User: A binder for this toxin from Actinomycetes faces greasy strands bordered by charged loops, so it has to cover hydrocarbon without stranding polar groups away from water. How might a nanobody manage that?

The target is: MEVKDSALKHGVRPEDIRHALVNVIIVHFFDDYRMVVGPARDGSLLEVAVNRSSEVIHAMPVRPKFLRRK

The starting nanobody is: QVQLQESGGGLVQAGDSLRLSCAASGRAMIDRLYGWFRQAPGKEREFVAASLHRDWHQDSVKGRFTISRNNAKNTVYLQMNSLKPEDTAVYYCVARTEMRIDPWPHWEGIFYWGQGTQVTVSS

The two are predicted to dock like this:
């Protein structure tokens, strides 16, 4: 899975992005991407956006609104 | 297939402790992620905690709630301390399905869900 430069802007390391994607807790569905919530290696939760091409386009510490699911 | 059965819910007072249990049966596996979600009246389900090789908790419960697991018994626990009225909710045990980690397109139904156990915290 490719990690785009845009996903690195908030200082989240690729290893933690991969960790979060292996340990998915929540998925939110949007038209052009999925927002995945999962843990970094230290246990802190990340939000990770993945587009239709399975590219990681965004990653940062999770915002509280993404800890809920319908 | 995994079947989940929660227990340990009840009515308690603010400041009390409560321990929830979740027994997994069927194809329970040692490397399976288990967790807890909760749903307060009129709100969406929200993540509480998860356990696989390490434990993860949402910030609002860190220090008060502790997830643990006994892999030999395929049982997951949620120890809830210093309970507050805002912790009132139905608590659901979850287990990851065997679905491949591909965020596109088949991420619906990534958990097996228990039936839920009610926790009510009075002030």
């Amino acid at each position: 899975m490719e990690v785009k430069d845009s996903a690195l802007k908030h200082g989240v390391r690729p290893e933690d992005i991969r960790h979060a994607l292996v340990n998915v807790i929540i998925v939110h569905f949007f038209d052009d991407y999925r927002m995945v919530v999962g843990p970094a290696r230290d246990g802190s939760l990340l939000e990770v956006a993945v587009n239709r091409s399975s590219e990681v386009i965004h990653a940062m510490p999770v915002r509280p609104k993404f800890l809920r699911r319908k | 297939q995994v079947q989940l059965q929660e227990s340990g819910g009840g009515l308690v007072q603010a400041g009390d402790s409560l321990r929830l249990s979740c027994a997994a049966s069927g194809r329970a596996m040692i490397d399976r992620l288990y967790g807890w979600f909760r749903q307060a009246p009129g709100k969406e389900r929200e993540f509480v905690a998860a356990s696989l090789h390490r434990d993860w908790h949402q910030d609002s419960v860190k220090g008060r709630f502790t997830i643990s697991r006994n892999n030999a018994k395929n049982t997951v626990y949620l120890q809830m301390n210093s309970l507050k009225p805002e912790d009132t909710a139905v608590y659901y045990c979850v287990a990851r399905t065997e679905m491949r980690i591909d965020p596109w397109p088949h991420w619906e139904g990534i958990f097996y869900w228990g039936q839920g156990t009610q926790v009510t915290v009075s002030s």

Model: That depends on the shape and chemistry of individual side chains. All structures and binding effects here are model predictions, and experiments might disagree. Numbering is sequential along each chain, with no antibody scheme. Mutations are always in the binder, and each variant is built on and compared with the best so far, the working design. Initially that is the starting nanobody, which cannot be placed reliably on the target.

User: So Ile101 in CDR3 has no known partner. What does I101T do to affinity?

Model: It leaves predicted affinity about the same, and the working design stays. Threonine keeps the branching and adds a hydroxyl, but the placement remains uncertain.

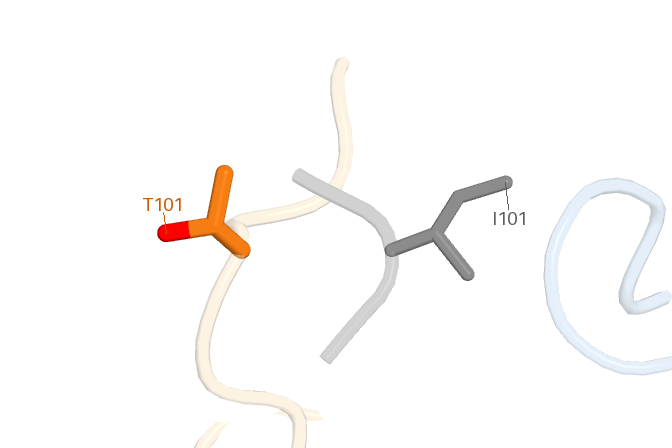
I101T, with the old binder overlaid on the new pose and no target residue near enough to draw; close-ups show old side chains gray, new ones orange and target residues blue. In every panel, a dashed line is a polar contact in that particular model; the text follows the consensus of the predictions, so the two can differ.

User: What's the likely effect of L33R/I101A/W107Y/I110T, which changes one CDR1 and three CDR3 residues whose contacts are unknown?

Model: A loss in binding is predicted, so it is dropped. The set reduces hydrophobic surface, but the complex is unresolved and no single mutation can be blamed.

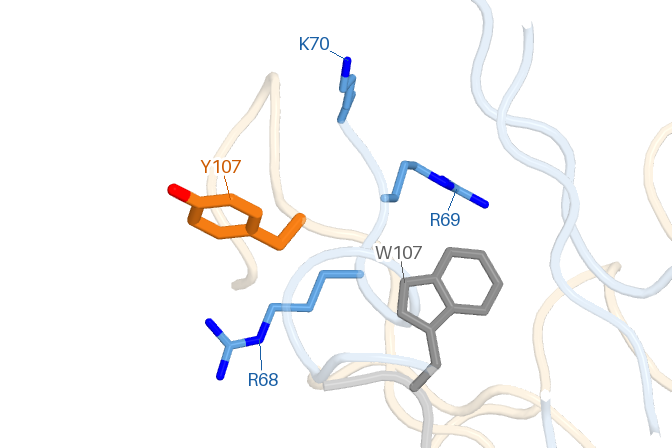
W107Y with target Arg68, Arg69 and Lys70, the old binder overlaid on the new pose.

User: Gln58 in CDR2 also lacks an assigned partner. Would Q58A be preferred over the working design?

Model: No, the working design is predicted to bind better. Alanine gives up reach and an amide, though no dependable contacts show which matters.

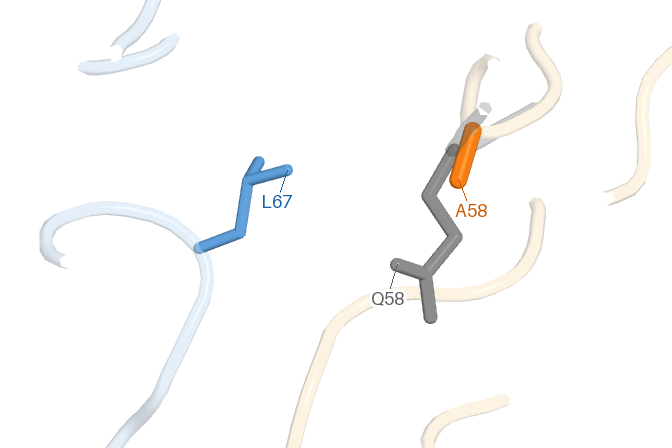
Q58A with target Leu67.

User: Trp104 in CDR3 is likewise unplaced. Does W104E leave the target bound more firmly?

Model: No, less firmly in the model, so tryptophan stays. The pose is still uncertain, but a carboxylate may be a poor substitute for a broad aromatic face.

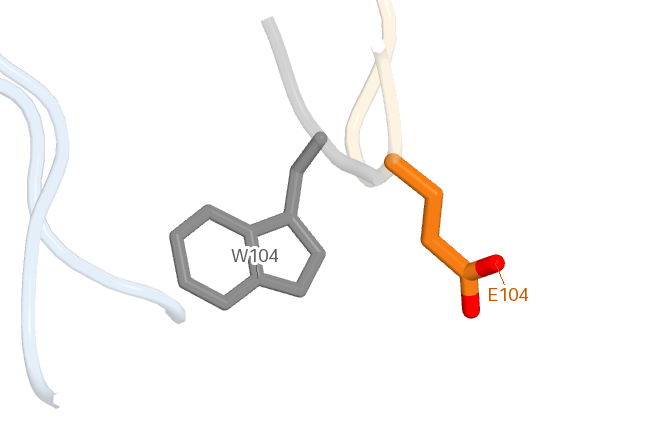
W104E, with the old binder overlaid on the new pose and no target residue in range.

User: How is the favourability of binding affected by L33N/R96L/W104I/E108F, at CDR1 and CDR3 positions with no established contacts?

Model: Computed favourability goes down, and the set is discarded. CDR3 loses charges and its Trp104 ring together, and without a trustworthy complex the cause is unclear.

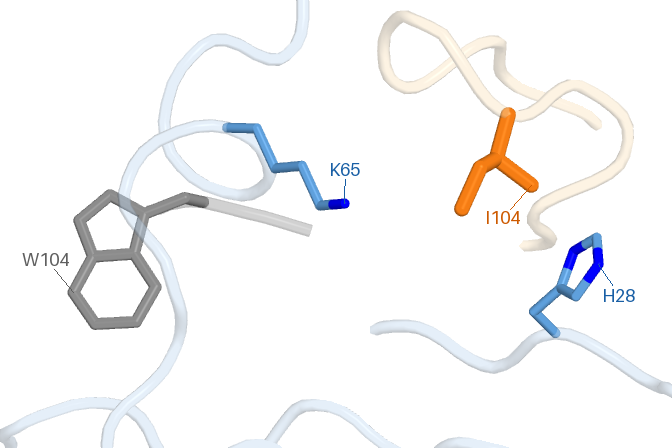
W104I with target His28 and Lys65, the old binder overlaid on the new pose.

User: With the partners of Trp104 still unknown, what does W104P do to affinity?

Model: It reduces predicted affinity and is not kept. No clear pose emerges. Proline removes the indole and restricts the backbone, and either could hurt.

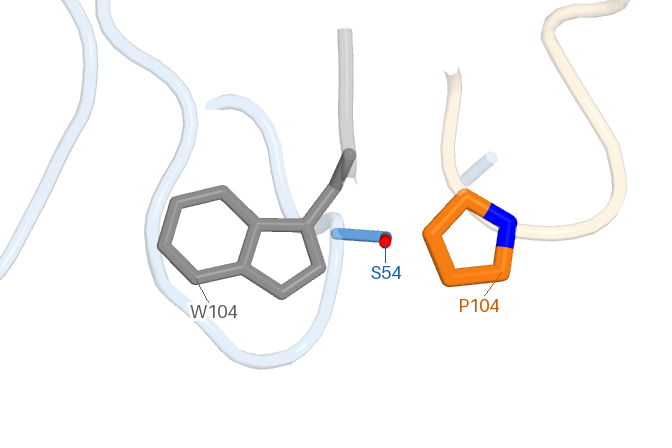
W104P with target Ser54, the old binder overlaid on the new pose.

User: Arg96, at the start of CDR3, has no defined contact. What's the likely effect of R96E?

Model: Binding is predicted to weaken, so arginine remains. The mutation reverses the charge and shortens the side chain, but the placement is too doubtful to identify a lost interaction.

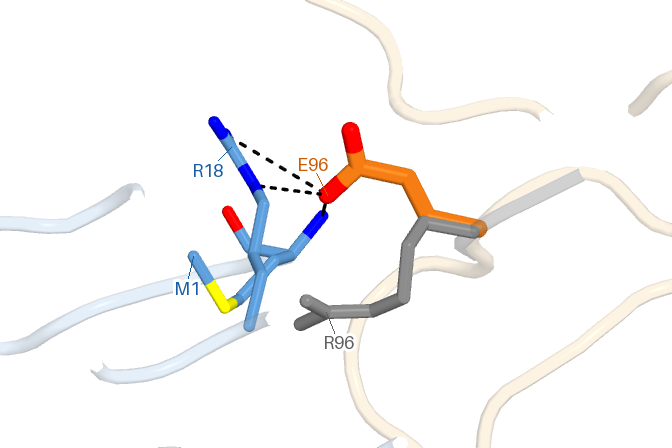
R96E with target Met1 and Arg18, the old binder overlaid on the new pose.

User: Would W104F, another change to that unplaced tryptophan, be preferred for engaging the target?

Model: No, the model favours the working design. Although the pose is again unreliable, this suggests that aromaticity is not enough, and that the indole's size or NH group matters.

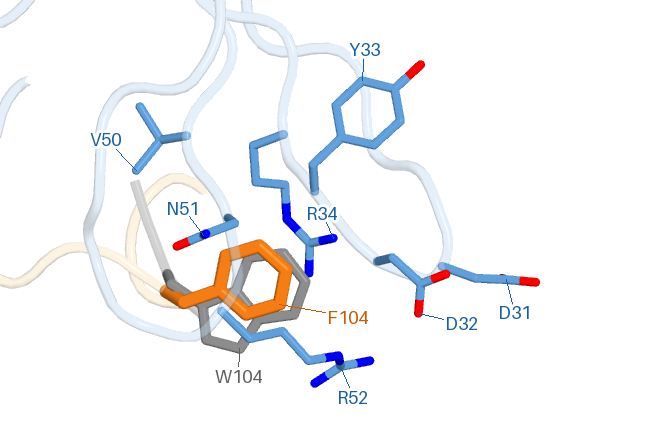
W104F with target Asp31, Asp32, Tyr33, Arg34, Val50, Asn51 and Arg52.

User: Ile101 still has no identifiable neighbour. Does I101L hold the target more firmly?

Model: No, it is expected to hold about as firmly, and isoleucine stays. Neither leucine nor threonine matters much here while the binder lacks a settled pose.

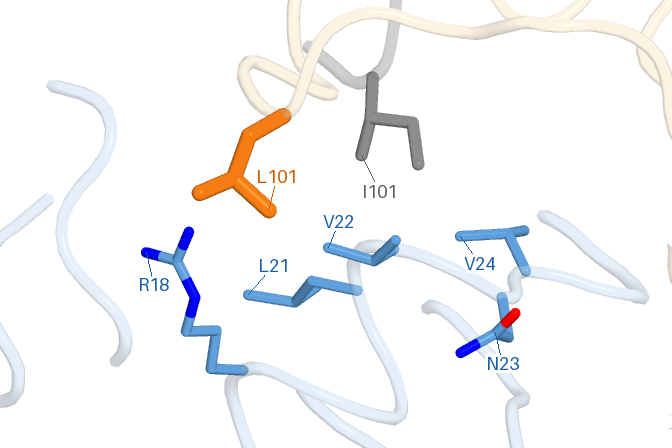
I101L with target Arg18, Leu21, Val22, Asn23 and Val24.

User: Trp56 in CDR2 has no established contacts either. How does W56Y affect the favourability of binding?

Model: It goes up in the prediction, and this becomes the working design. The complex now has a credible pose, with Tyr56 resting against target Ile25, Pro39 and Gly43. A narrower ring plausibly fits this patch better than the bulky indole.

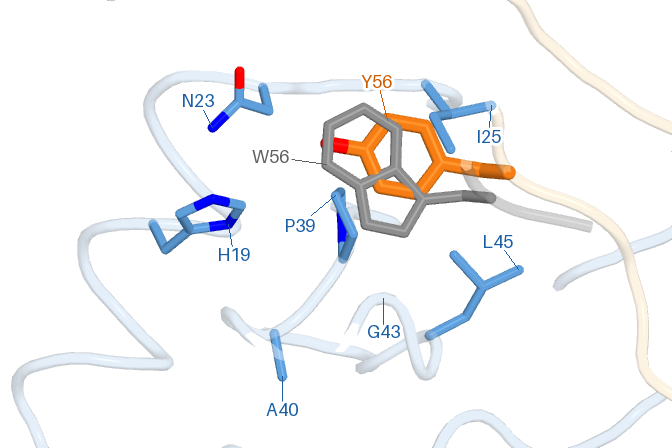
W56Y with target His19, Asn23, Ile25, Pro39, Ala40, Gly43 and Leu45.

User: In that pose, binder Arg54 in CDR2 hydrogen-bonds to the backbone of target Arg41. In CDR3, Trp104 lies against target Asp32, Tyr33, Arg34, Asn51 and Arg52, Trp107 covers target Val27, Val36 and Val50, and Glu108 grazes target Phe29. What does R54D/W104A/W107S/E108G do to affinity?

Model: It sharply reduces predicted affinity and is rejected. The reliable pose disappears. Removing two large rings and a hydrogen-bond donor probably strips away too much interface, though their shares cannot be separated.

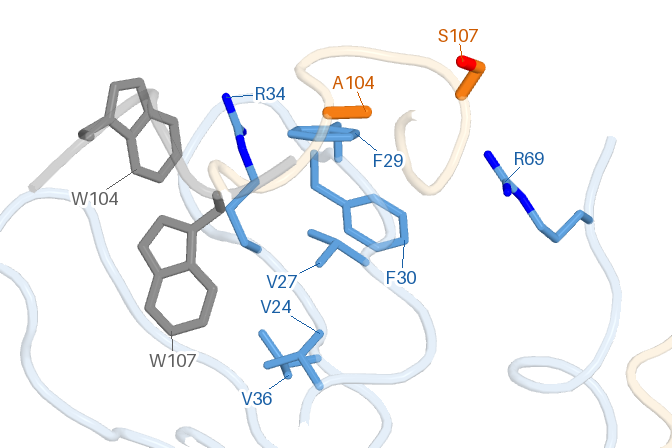
W104A and W107S with target Val24, Val27, Phe29, Phe30, Arg34, Val36 and Arg69, the variant overlaid on the earlier design's pose.

User: Binder Tyr56 meets target Ile25, Pro39 and Gly43. What's the likely effect of Y56H?

Model: A loss in binding is expected, so tyrosine stays. Histidine keeps target Ile25 and Pro39 but misses Gly43. Binder Arg96 and Trp107 pick up target Val24, while binder Met99 leaves target Val27. With both tryptophan and histidine faring worse, tyrosine seems to offer the best-suited size and reach.

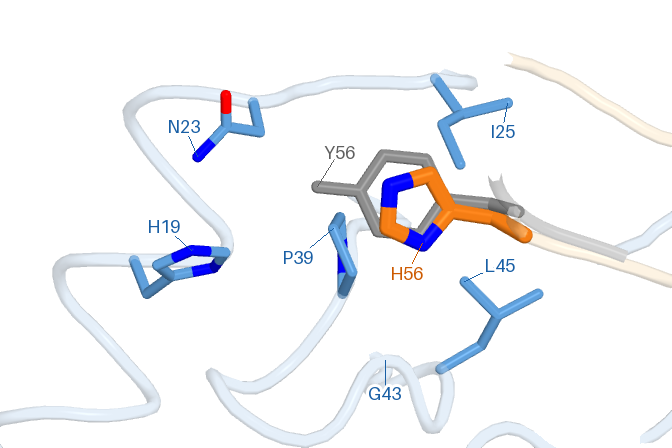
Y56H with target His19, Asn23, Ile25, Pro39, Gly43 and Leu45.

User: Leu52 in CDR2 leans on target Asn23. Would L52G be preferred?

Model: No, the working design is computed to bind better. Glycine makes no lasting contact, and binder Met99 also slips off target Val24 and Val27. Deleting the side chain probably leaves a gap and loosens the loop.

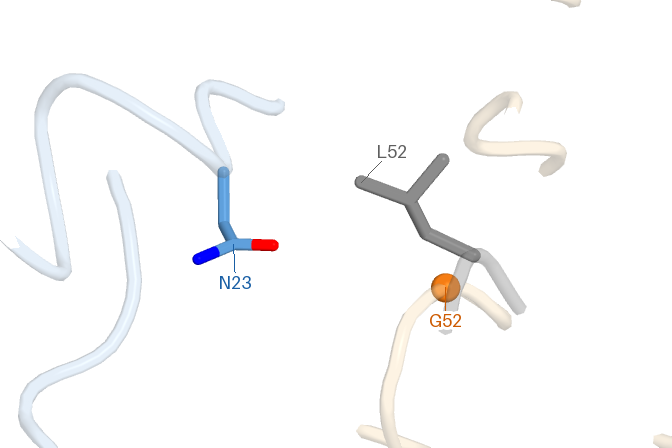
L52G with target Asn23.

User: Leu52 thus still touches target Asn23, whereas Asp31 in CDR1 and Pro105 and Gly109 in CDR3 have no steady partners. Does D31I/L52I/P105I/G109V bind the target more firmly?

Model: Yes, far more firmly in the model, and all four are carried forward. Ile52 keeps target Asn23, and the other new residues make no persistent contact. Elsewhere, binder Ile101 gains target Val24, and binder Pro103 gains target Val27 and Arg34. Binder Met99 leaves target Val24 and Val27, and binder Tyr56 leaves target Ile25. Branched side chains may reshape the loops and seat CDR3 better, but no mutation can be credited individually.

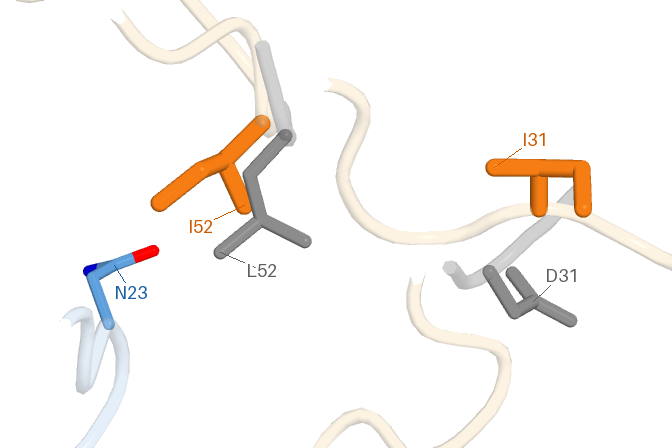
L52I and D31I with target Asn23.

User: His57 in CDR2 only brushes target Leu45. How does H57Y affect the favourability of binding?

Model: Predicted favourability rises, so Tyr57 joins the working design. It too only brushes target Leu45, and the contacts do not explain the gain.

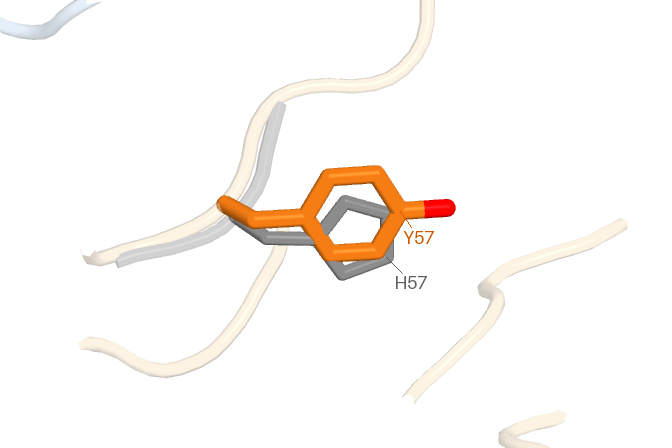
H57Y, with no target residue near enough to draw.

User: Pro103 in CDR3 nestles against target Val27, Arg34 and Val36, and its backbone hydrogen-bonds to that arginine. What does P103S do to affinity?

Model: It lowers modelled affinity, so proline stays. Serine merely skims target Ser54. Binder Ile101 loses target Val24, and binder Trp104 loses its hydrogen bond to the backbone of target Asn51. New contacts from binder Leu33 and Ala50 to target Ile25, and from binder Met99 to target Val24, do not compensate. Proline probably supplies both a nonpolar surface and the rigidity that positions its neighbours.

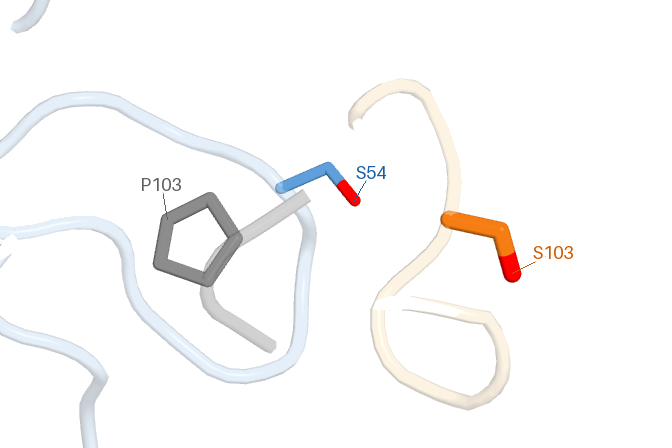
P103S with target Ser54, the old binder overlaid on the new pose.

User: In the current working design, Val109 in CDR3 does touch target Val27. What's the likely effect of V109Q?

Model: No real change is predicted, and valine is retained. Glutamine has no steady partner, and binder Arg45 is no longer close to the like-charged target Arg69. The valine contact may be dispensable, or reduced repulsion may offset its loss.

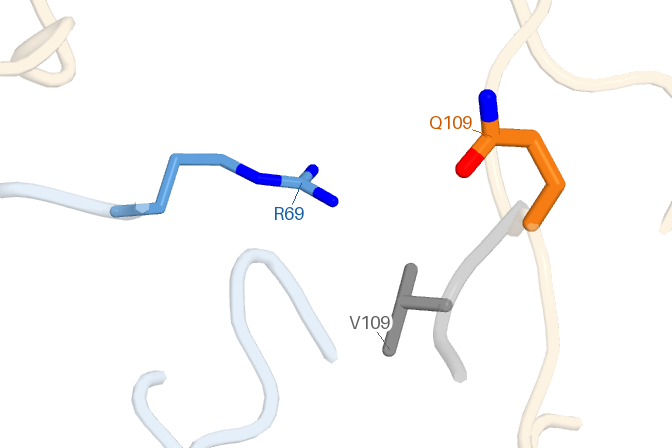
V109Q with target Arg69, the old binder overlaid on the new pose.

User: Binder Trp104 now lies against target Asp32, Tyr33, Arg34, Asn51 and Arg52, with hydrogen bonds to the backbone of target Val50 and Asn51. Would W104P be preferred in this setting?

Model: No, the working design is predicted to bind better and is kept. The pose shifts, leaving proline with only a glancing contact to target Ser54. Binder Leu33 and Ala50 gain target Ile25, but binder Glu46 loses target Arg68 and binder Ile101 loses target Val24. The indole apparently anchors the loop by pairing a broad surface with hydrogen bonding, which also fits the earlier losses with glutamate and phenylalanine.

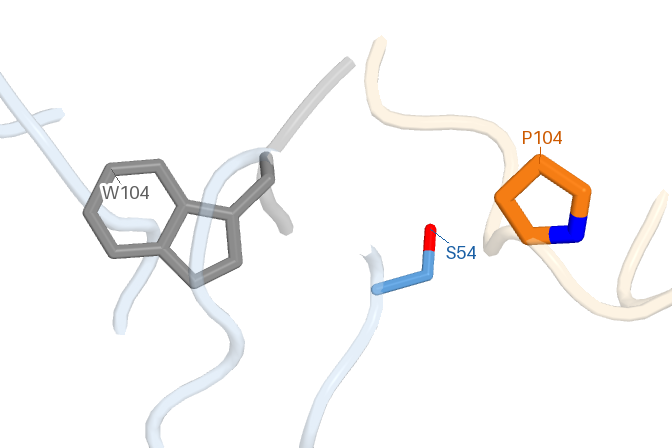
W104P with target Ser54, the old binder overlaid on the new pose.

User: Which design comes out best overall?

Model: The one carrying D31I/L52I/W56Y/H57Y/P105I/G109V, which has a confidently modelled interface and is predicted to bind far better than the start.

Its sequence is: QVQLQESGGGLVQAGDSLRLSCAASGRAMIIRLYGWFRQAPGKEREFVAASIHRDYYQDSVKGRFTISRNNAKNTVYLQMNSLKPEDTAVYYCVARTEMRIDPWIHWEVIFYWGQGTQVTVSS

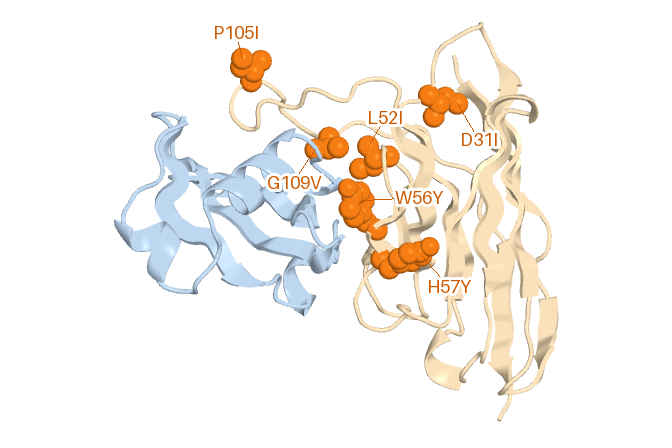
The whole final complex, with the target pale blue, the binder pale orange and side chains that differ from the start as orange spheres.

User: What does this target want from a binder?

Model: In CDR3, the predictions favour a rigid proline at 103 against target Val27, Arg34 and Val36, followed by tryptophan at 104 to cover the polar residues around target Arg34 and reach the backbone of Val50 and Asn51. Binder Arg96 hydrogen-bonds to the backbone of target Val24. Position 109 tolerates glutamine, and 101 tolerated substitution, though only before a pose was established.

In CDR2, they favour tyrosine at 56, finally lying against target His19, Pro39 and Gly43, tyrosine at 57, and a branched hydrophobic residue at 52 beside target Asn23. Binder Arg54 reaches the backbone of target Arg41, and binder Gln58 meets target Leu67. Ile31, Ile52, Ile105 and Val109 in the binder are supported only as a group.

The framework contributes too, although no variant tests it. Binder Phe47 covers target Ile25, Leu45 and Leu67, while binder Phe37, Glu44, Glu46 and Trp113, along with Phe111 of CDR3, line the target's basic tail from Arg68 to Lys70. Binder Arg45 hydrogen-bonds to that tail's backbone despite the nearby like charge.

The predictions argue against replacing binder Trp104, putting serine at 103, reversing the charge at 96, trimming 52 or 58, or using histidine or tryptophan at 56.